Scientist: The target is the PPOX class probable F420-dependent enzyme from Amycolatopsis cihanbeyliensis.

Target sequence: MAKRTLVRVSKRLPKHPAMARSVVRWKPGVENRPGWRHHVRLTDMTDVLPAPDTPFGDRVRQRLRTEPVIWLVTVGADGTPQPNPVWFLWEDGDTVLTYNLPSAYRMTHIRDRPRVSLHFDSDGDGEDIVILKGTARFAEDQPSALETPAFLEKYRDGMVRVTGSPERFSETYSAAVRIRIEKVRGF

Starting minibinder: DVDDILDFLARRYRRARRSRSSSRRRRREIRAILRDLAFFLMQDVGDGPDDDDLDYITEEDLEELLE

This is the structural model for those sequences.
């Protein structure tokens, strides 16, 4: 009885660590792509988040600072969007940091299709909507969660509750992904 | 690793079942453990080539996994 239930549920856990396959290939000549019509970007100094002195811009920042969970949506080869709830850190910039299982299937989605979206739950009635669009990348030079003080401060109690210790979380969720925020919409 | 996390949650579950707390407090603690397990499992559910979509995971399924 318990063994059959364990097998049924365990089919949903990552079975094959894809870590044996490197998703990062050395590609000479990436800088040789045909140029776009814009070799120099004008106005790249503009903040991508709504202005902080507006109600929406202030609320976006408050939610990015304080919310414990955000929905990360990735797209696989069959084109189906897959939402997953994740822990995340935002430190007042244009980037969101997540730590993931290296074997999570969304890692293959991001490798092949790095454009993603993030969104928070609404207020339950379809109000207080915050939706982010961005581009994900593997952050191979990012310190572990244990070595990232702001992430540890935000999630220490959760790490203890879910995994037993910050050390165990950090050793297990070792794949860092950064998402550059490119557009925000909502109300 | 993942197996160590499941063993940790299983030990928490067994401890909560043996607790001398009131029935209401014990049930609340068990439910919290099952929510933590569900969140852990749902973080990594994917639609890979070999995986089927789960329609849902019940509390009974979660308890069997920890027992």
């Amino acid at each position: 009885m318990a063994k059959r239930t364990l097998v049924r549920v365990s089919k949903r856990l990552p079975k094959h660590p894809a870590m044996a396959r490197s998703v990062v290939r050395w590609k000479p000549g990436v800088e040789n792509r045909p140029g776009w019509r814009h070799h120099v970007r004008l106005t790249d100094m503009t903040d991508v988040l709504p202005a902080p002195d507006t109600p929406f811009g202030d609320r976006v920042r408050q939610r990015l600072r304080t919310e414990p969970v955000i929905w990360l949506v990735t797209v696989g080869a069959d084109g189906t969007p897959q939402p997953n709830p994740v822990w995340f850190l935002w430190e007042d910039g244009d980037t969101v940091l997540t730590y993931n299982l290296p074997s999570a299937y969304r890692m293959t989605h991001i490798r092949d299709r790095p454009r993603v979206s993030l969104h928070f739950d609404s207020d339950g009635d379809g109000e207080d909507i915050v939706i982010l669009k961005g581009t994900a990348r593997f952050a191979e030079d990012q310190p572990s969660a244990l070595e990232t003080p702001a992430f540890l401060e935000k999630y220490r109690d959760g790490m203890v509750r879910v995994t037993g210790s910050p050390e165990r979380f950090s050793e297990t969720y070792s794949a860092a992904v950064r998402i550059r925020i490119e557009k925000v919409r909502g109300f | 690793d993942v197996d160590d996390i499941l063993d940790f949650l299983a030990r928490r579950y067994r401890r909560a079942r043996r607790s001398r707390s009131s029935s209401r407090r014990r049930r609340r603690e068990i439910r919290a453990i099952l929510r933590d397990l569900a969140f852990f499992l749902m973080q990594d559910v994917g639609d890979g080539p070999d995986d089927d979509d789960l329609d849902y995971i019940t509390e009974e399924d979660l308890e069997e996994l920890l027992e």

Colleague: All structures and binding outcomes here are computational predictions, not assay results.

Scientist: Is predicted binding preserved, improved or reduced following binder edits F8I, D52F and L65R?

Colleague: Greatly reduced, by prediction, with no reliable pose. In the parent sequence, Phe8 in the first helix rests against target Val162, Thr163 and Gly164, Leu65 meets target Leu6, and Asp52 has no consistent partner. Branched isoleucine may fit poorly where a flat ring lay.

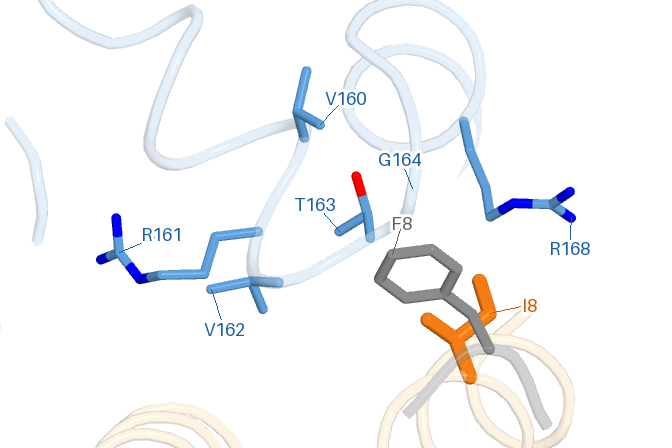
F8I near target Val162, Thr163 and Gly164, with the old side chain gray, the new orange and target residues blue. These views use one predicted model apiece and draw its polar contacts as dashes; only those that persist from model to model count as bonds in the text.

Scientist: Would I regret ordering I5Y with D61S?

Colleague: Probably; predicted binding is far worse, and the pose is uncertain. Binder Ile5 nestles against target Thr163, Arg168 and Thr172, where tyrosine may be too bulky. Binder Asp61 only grazes the target.

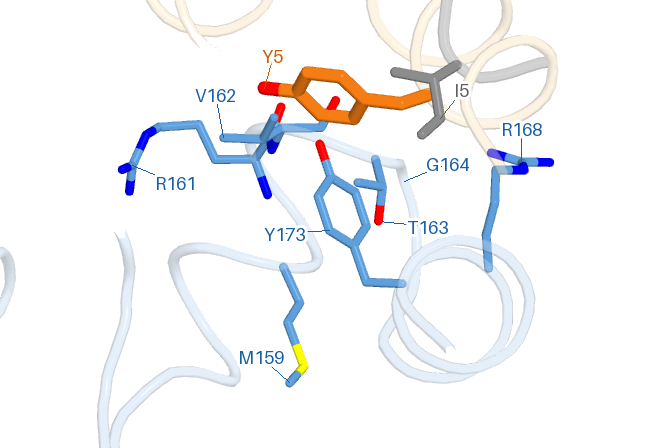
I5Y overlaid on the parent pose, near target Thr163 and Arg168.

Scientist: Is weaker binding predicted for R12L, Q43D and E64Y?

Colleague: Yes, it is predicted to be much weaker, with no dependable pose. Binder Arg12 hydrogen-bonds to target Arg161's backbone, which a leucine side chain cannot do. Binder Gln43, in the second helix, has a backbone hydrogen bond with target Arg106 and leans on Tyr173. Binder Glu64 is peripheral.

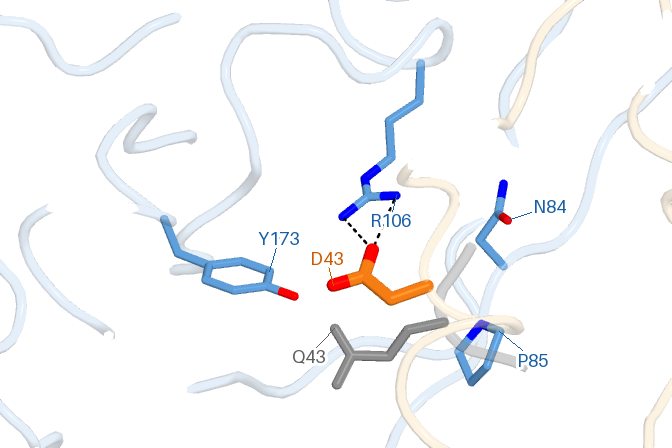
Q43D near target Arg106 and Tyr173.

Scientist: What happens to binding with D1H, F8M and D44E?

Colleague: It drops sharply in the prediction, leaving no trustworthy pose. The edits alter Asp1, which has a backbone hydrogen bond with target Thr172, Phe8's ring, and Asp44, which lies against target Leu101. Any could be responsible.

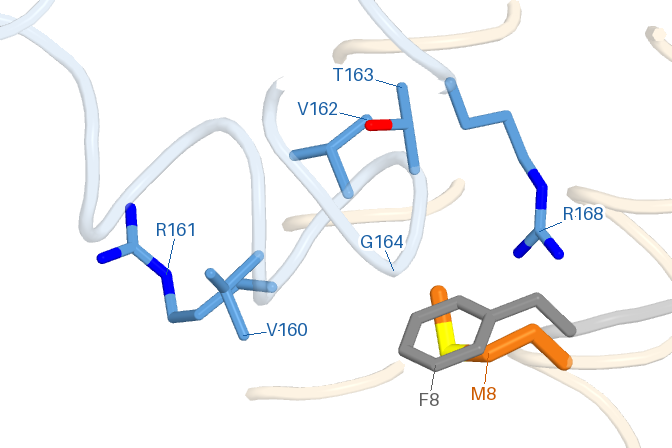
F8M near target Val162, Thr163 and Gly164.

Scientist: Is I5R with P49I an order I'd regret?

Colleague: Probably; predicted binding is worse and the pose unresolved. Arginine at binder position 5 could repel target Arg168, and the binder's loop loses the proline ring that rests on target Tyr105.

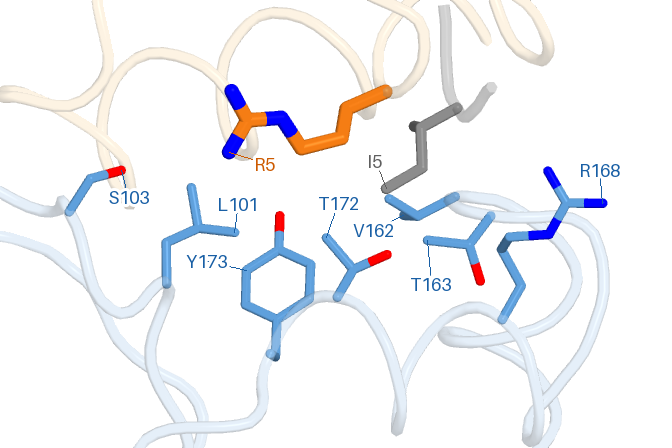
I5R near target Thr163, Arg168 and Thr172.

Scientist: Is the F8M, M42L variant expected to bind less well than the parent sequence?

Colleague: Yes, far weaker binding is predicted, without a clear pose. Binder Met42's backbone hydrogen bond with target Asn84 should be possible for leucine too, so suspicion falls on flexible methionine replacing Phe8's ring.

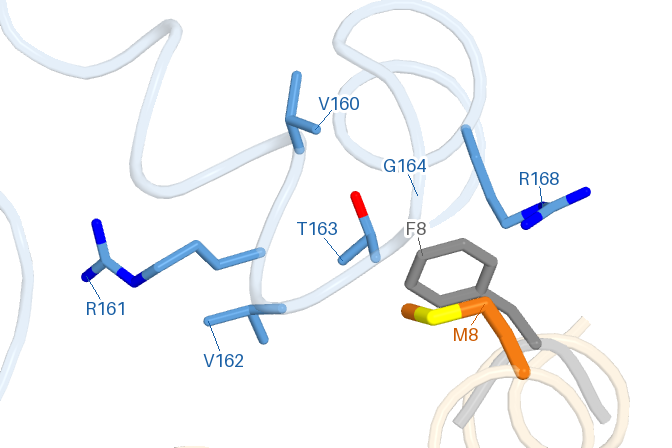
F8M beside the target stretch from Val160 to Gly164.

Scientist: Do L9H and L65Y preserve, improve or reduce predicted binding?

Colleague: They preserve predicted binding. Binder Leu9 only brushes target Val162, whereas His9 presses against it and hydrogen-bonds to its backbone. Binder Phe8 and Asp36 lose contact with that valine, perhaps offsetting the gain. Binder Tyr65 meets target Leu6 as leucine does. The parent sequence stays.

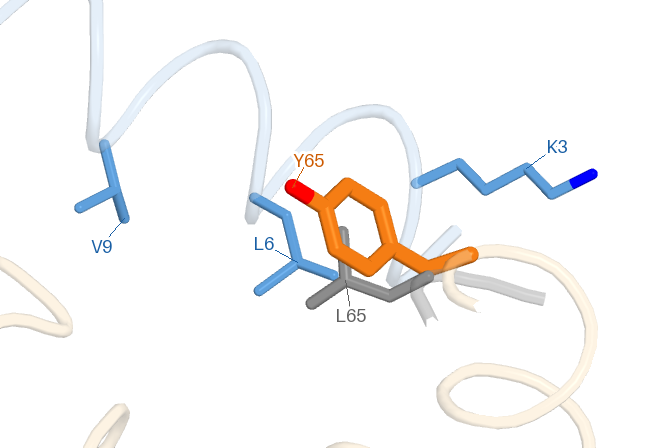
L65Y near target Leu6.

Scientist: Would I regret V2Q with G48V?

Colleague: Not really; predicted binding is about unchanged, so neither is kept. Binder position 2 trades target Leu13 for Leu101, position 48 still only skims target Tyr105, and binder Asp47 gains a backbone hydrogen bond with target Gln82.

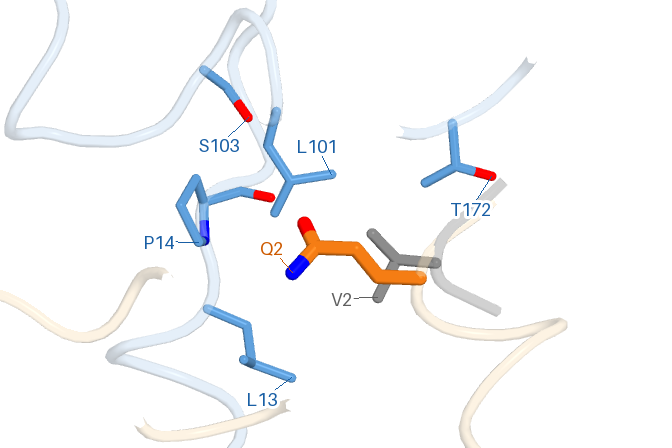
V2Q near target Leu13 and Leu101.

Scientist: Are I5W, G48Y and D52R expected to weaken binding?

Colleague: Yes, the predicted loss is severe, and no reliable pose emerges. Binder Gly48 and Asp52 contribute little direct contact, so the likelier problem is tryptophan crowding Ile5's place against target Thr163, Arg168 and Thr172.

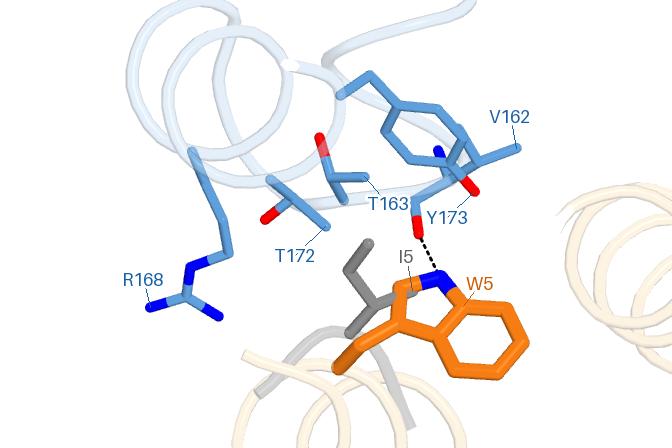
I5W near target Thr163, Arg168 and Thr172.

Scientist: How does binding fare following R12F, Q43G and L65M?

Colleague: It is predicted to fall steeply, with the pose undetermined. Phenylalanine cannot replace Arg12's hydrogen bond to target Arg161. Glycine removes the side chain next to target Tyr173 and may loosen the binder's helix. Methionine against target Leu6 seems milder.

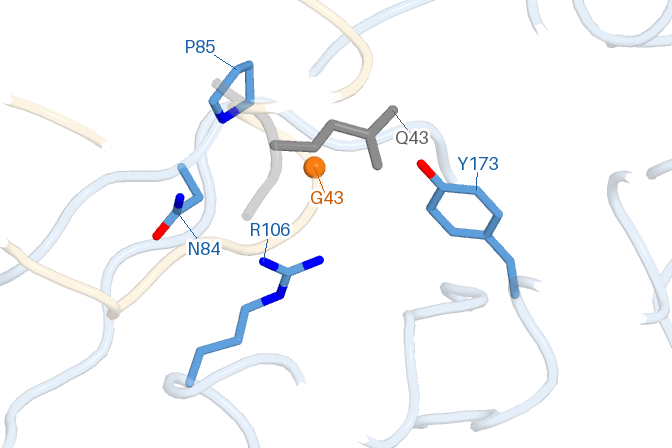
Q43G overlaid on the parent pose, near target Arg106 and Tyr173.

Scientist: Are D4E, F8L and D50E edits I'd regret ordering?

Colleague: Probably; predicted binding is far worse, with no convincing pose. Binder Asp4 adjoins target Arg168, Asp50 has no regular partner, and both edits keep their charge. That suggests leucine is another poor substitute for Phe8's ring.

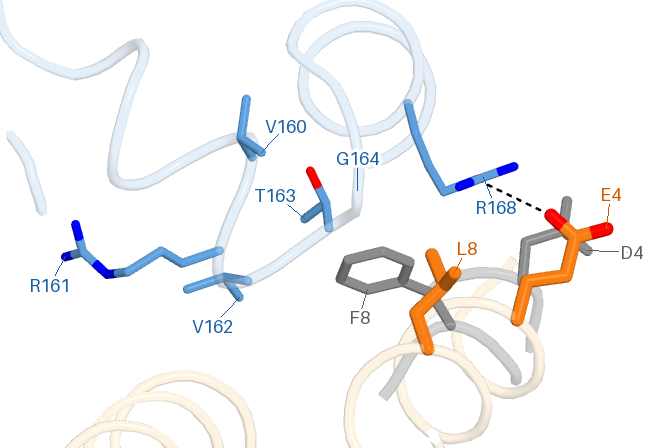
F8L and D4E near target Thr163, Gly164 and Arg168.

Scientist: Is weaker binding predicted for V2I with D47Q?

Colleague: No, comparable binding is predicted. Binder Ile2 only brushes target Leu13, which valine sits against, while binder Gln47 settles onto target Gln82, which aspartate hardly reaches. Neither edit is carried forward.

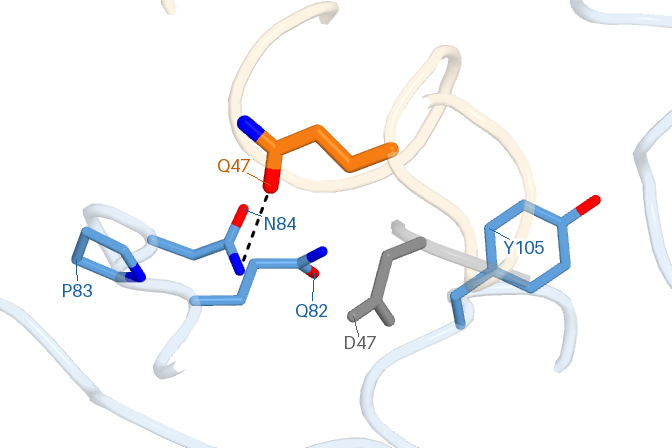
D47Q near target Gln82 and Tyr105, with the parent binder overlaid on the new pose.

Scientist: Is predicted binding preserved, improved or reduced with F40I and D47G?

Colleague: Improved, by prediction, and this becomes the parent sequence. The pose shifts: binder Phe40 lay against target Tyr173, but Ile40 makes hydrophobic contact with Val162. Binder Gly47 gains a backbone hydrogen bond with target His109, perhaps because glycine lets the loop bend. Either edit could account for the gain.

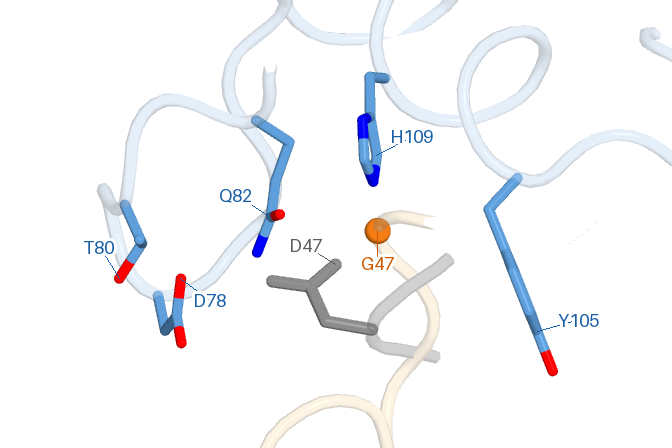
D47G near target Gln82, Tyr105 and His109.

Scientist: Would I regret adding D4E, I5V and G47N?

Colleague: Probably; predicted binding gets worse. Binder Glu4 only grazes target Arg168, and the smaller Val5 keeps target Thr163 and Arg168 but loses Thr172. Binder Asn47 exchanges the bond with target His109 for hydrogen bonds with Gln82 and Asn84, apparently not enough to compensate.

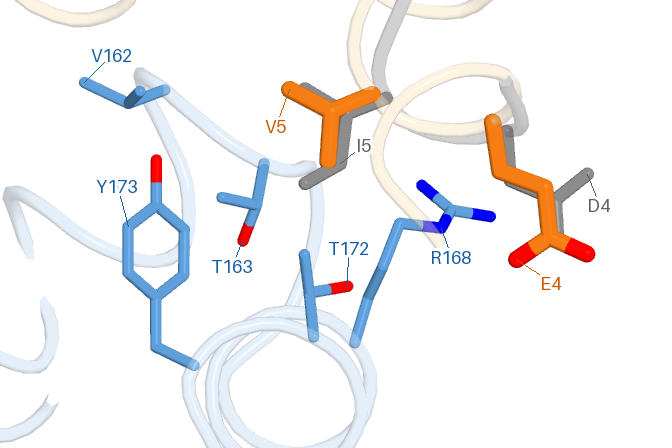
I5V and D4E near target Thr163, Arg168 and Thr172.

Scientist: Is the variant with D4E, F8H and S21R expected to bind less well than the parent sequence?

Colleague: No; much better binding is predicted, and this becomes the parent sequence. In a shifted pose, binder Glu4 forms a salt bridge with target Arg168. Binder His8 keeps a flat ring against target Thr163 and Gly164 and, unlike phenylalanine, hydrogen-bonds to the backbone of Val160, Arg161 and Gly164. Binder Leu9 now rests on target Val162, while position 21 still has no consistent partner. His8 looks important, especially as D4E also appears in variants predicted to be weaker, but no edit is isolated.

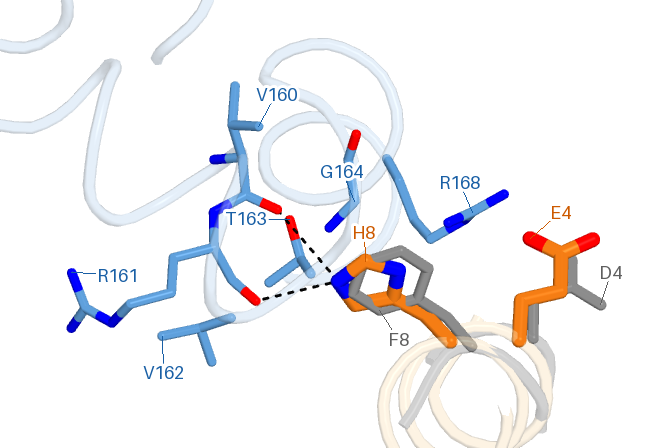
F8H and D4E near target Val160, Arg161, Gly164 and Arg168.

Scientist: What do R12A and P49R do to binding?

Colleague: They greatly reduce it in the prediction. Binder Ala12 loses arginine's hydrogen bond and close contact with target Arg161, and binder Arg49 loses proline's contact with target Tyr105. As the pose shifts, binder His8 loses its bond to target Val160, and Leu9 leaves Val162. Removing a like charge beside Arg161 does not seem to repay those losses.

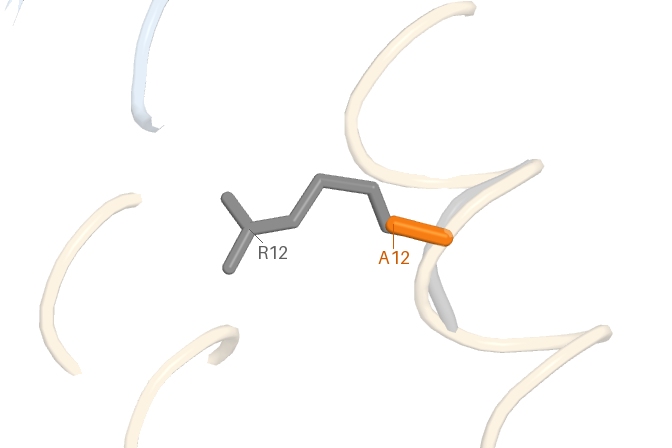
R12A, with the parent binder overlaid on the new pose and no target residue close enough to draw.

Scientist: Which design is best overall?

Colleague: The one carrying D4E, F8H, S21R, F40I and D47G, predicted to bind far better than the start, with a confidently modelled interface.

Final sequence: DVDEILDHLARRYRRARRSRRSSRRRRREIRAILRDLAFILMQDVGGGPDDDDLDYITEEDLEELLE

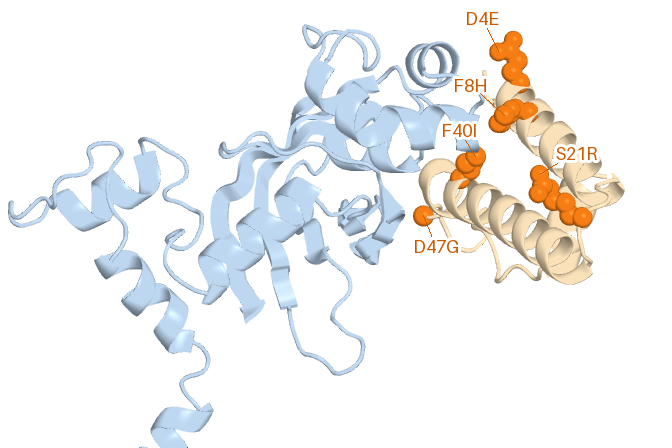
The final complex, with the target pale blue, the binder pale orange and side chains differing from the start as orange spheres.

Scientist: What does this target want from a binder?

Colleague: The predictions favor a first helix fitted along target Val160 to Thr172: an acid at binder position 4 reaching Arg168, a medium-sized hydrophobic isoleucine at 5, a hydrogen-bonding ring at 8, and arginine at 12 bonding to Arg161's backbone.

In the second helix, they favor binder Asp36 pairing with target Arg161, Phe39 against target Val69, Pro85 and Trp87, Ile40 against target Val162, and Gln43 beside target Pro85 and Arg106. In the following loop, they favor glycine at 47 and Pro49 against target Tyr105. Binder position 2 tolerates some change.

They disfavor bulky, charged or smaller residues at binder position 5, ringless hydrophobic residues at 8, and losing Arg12, Gln43 or Pro49. Every variant combines edits, so these preferences remain inferences.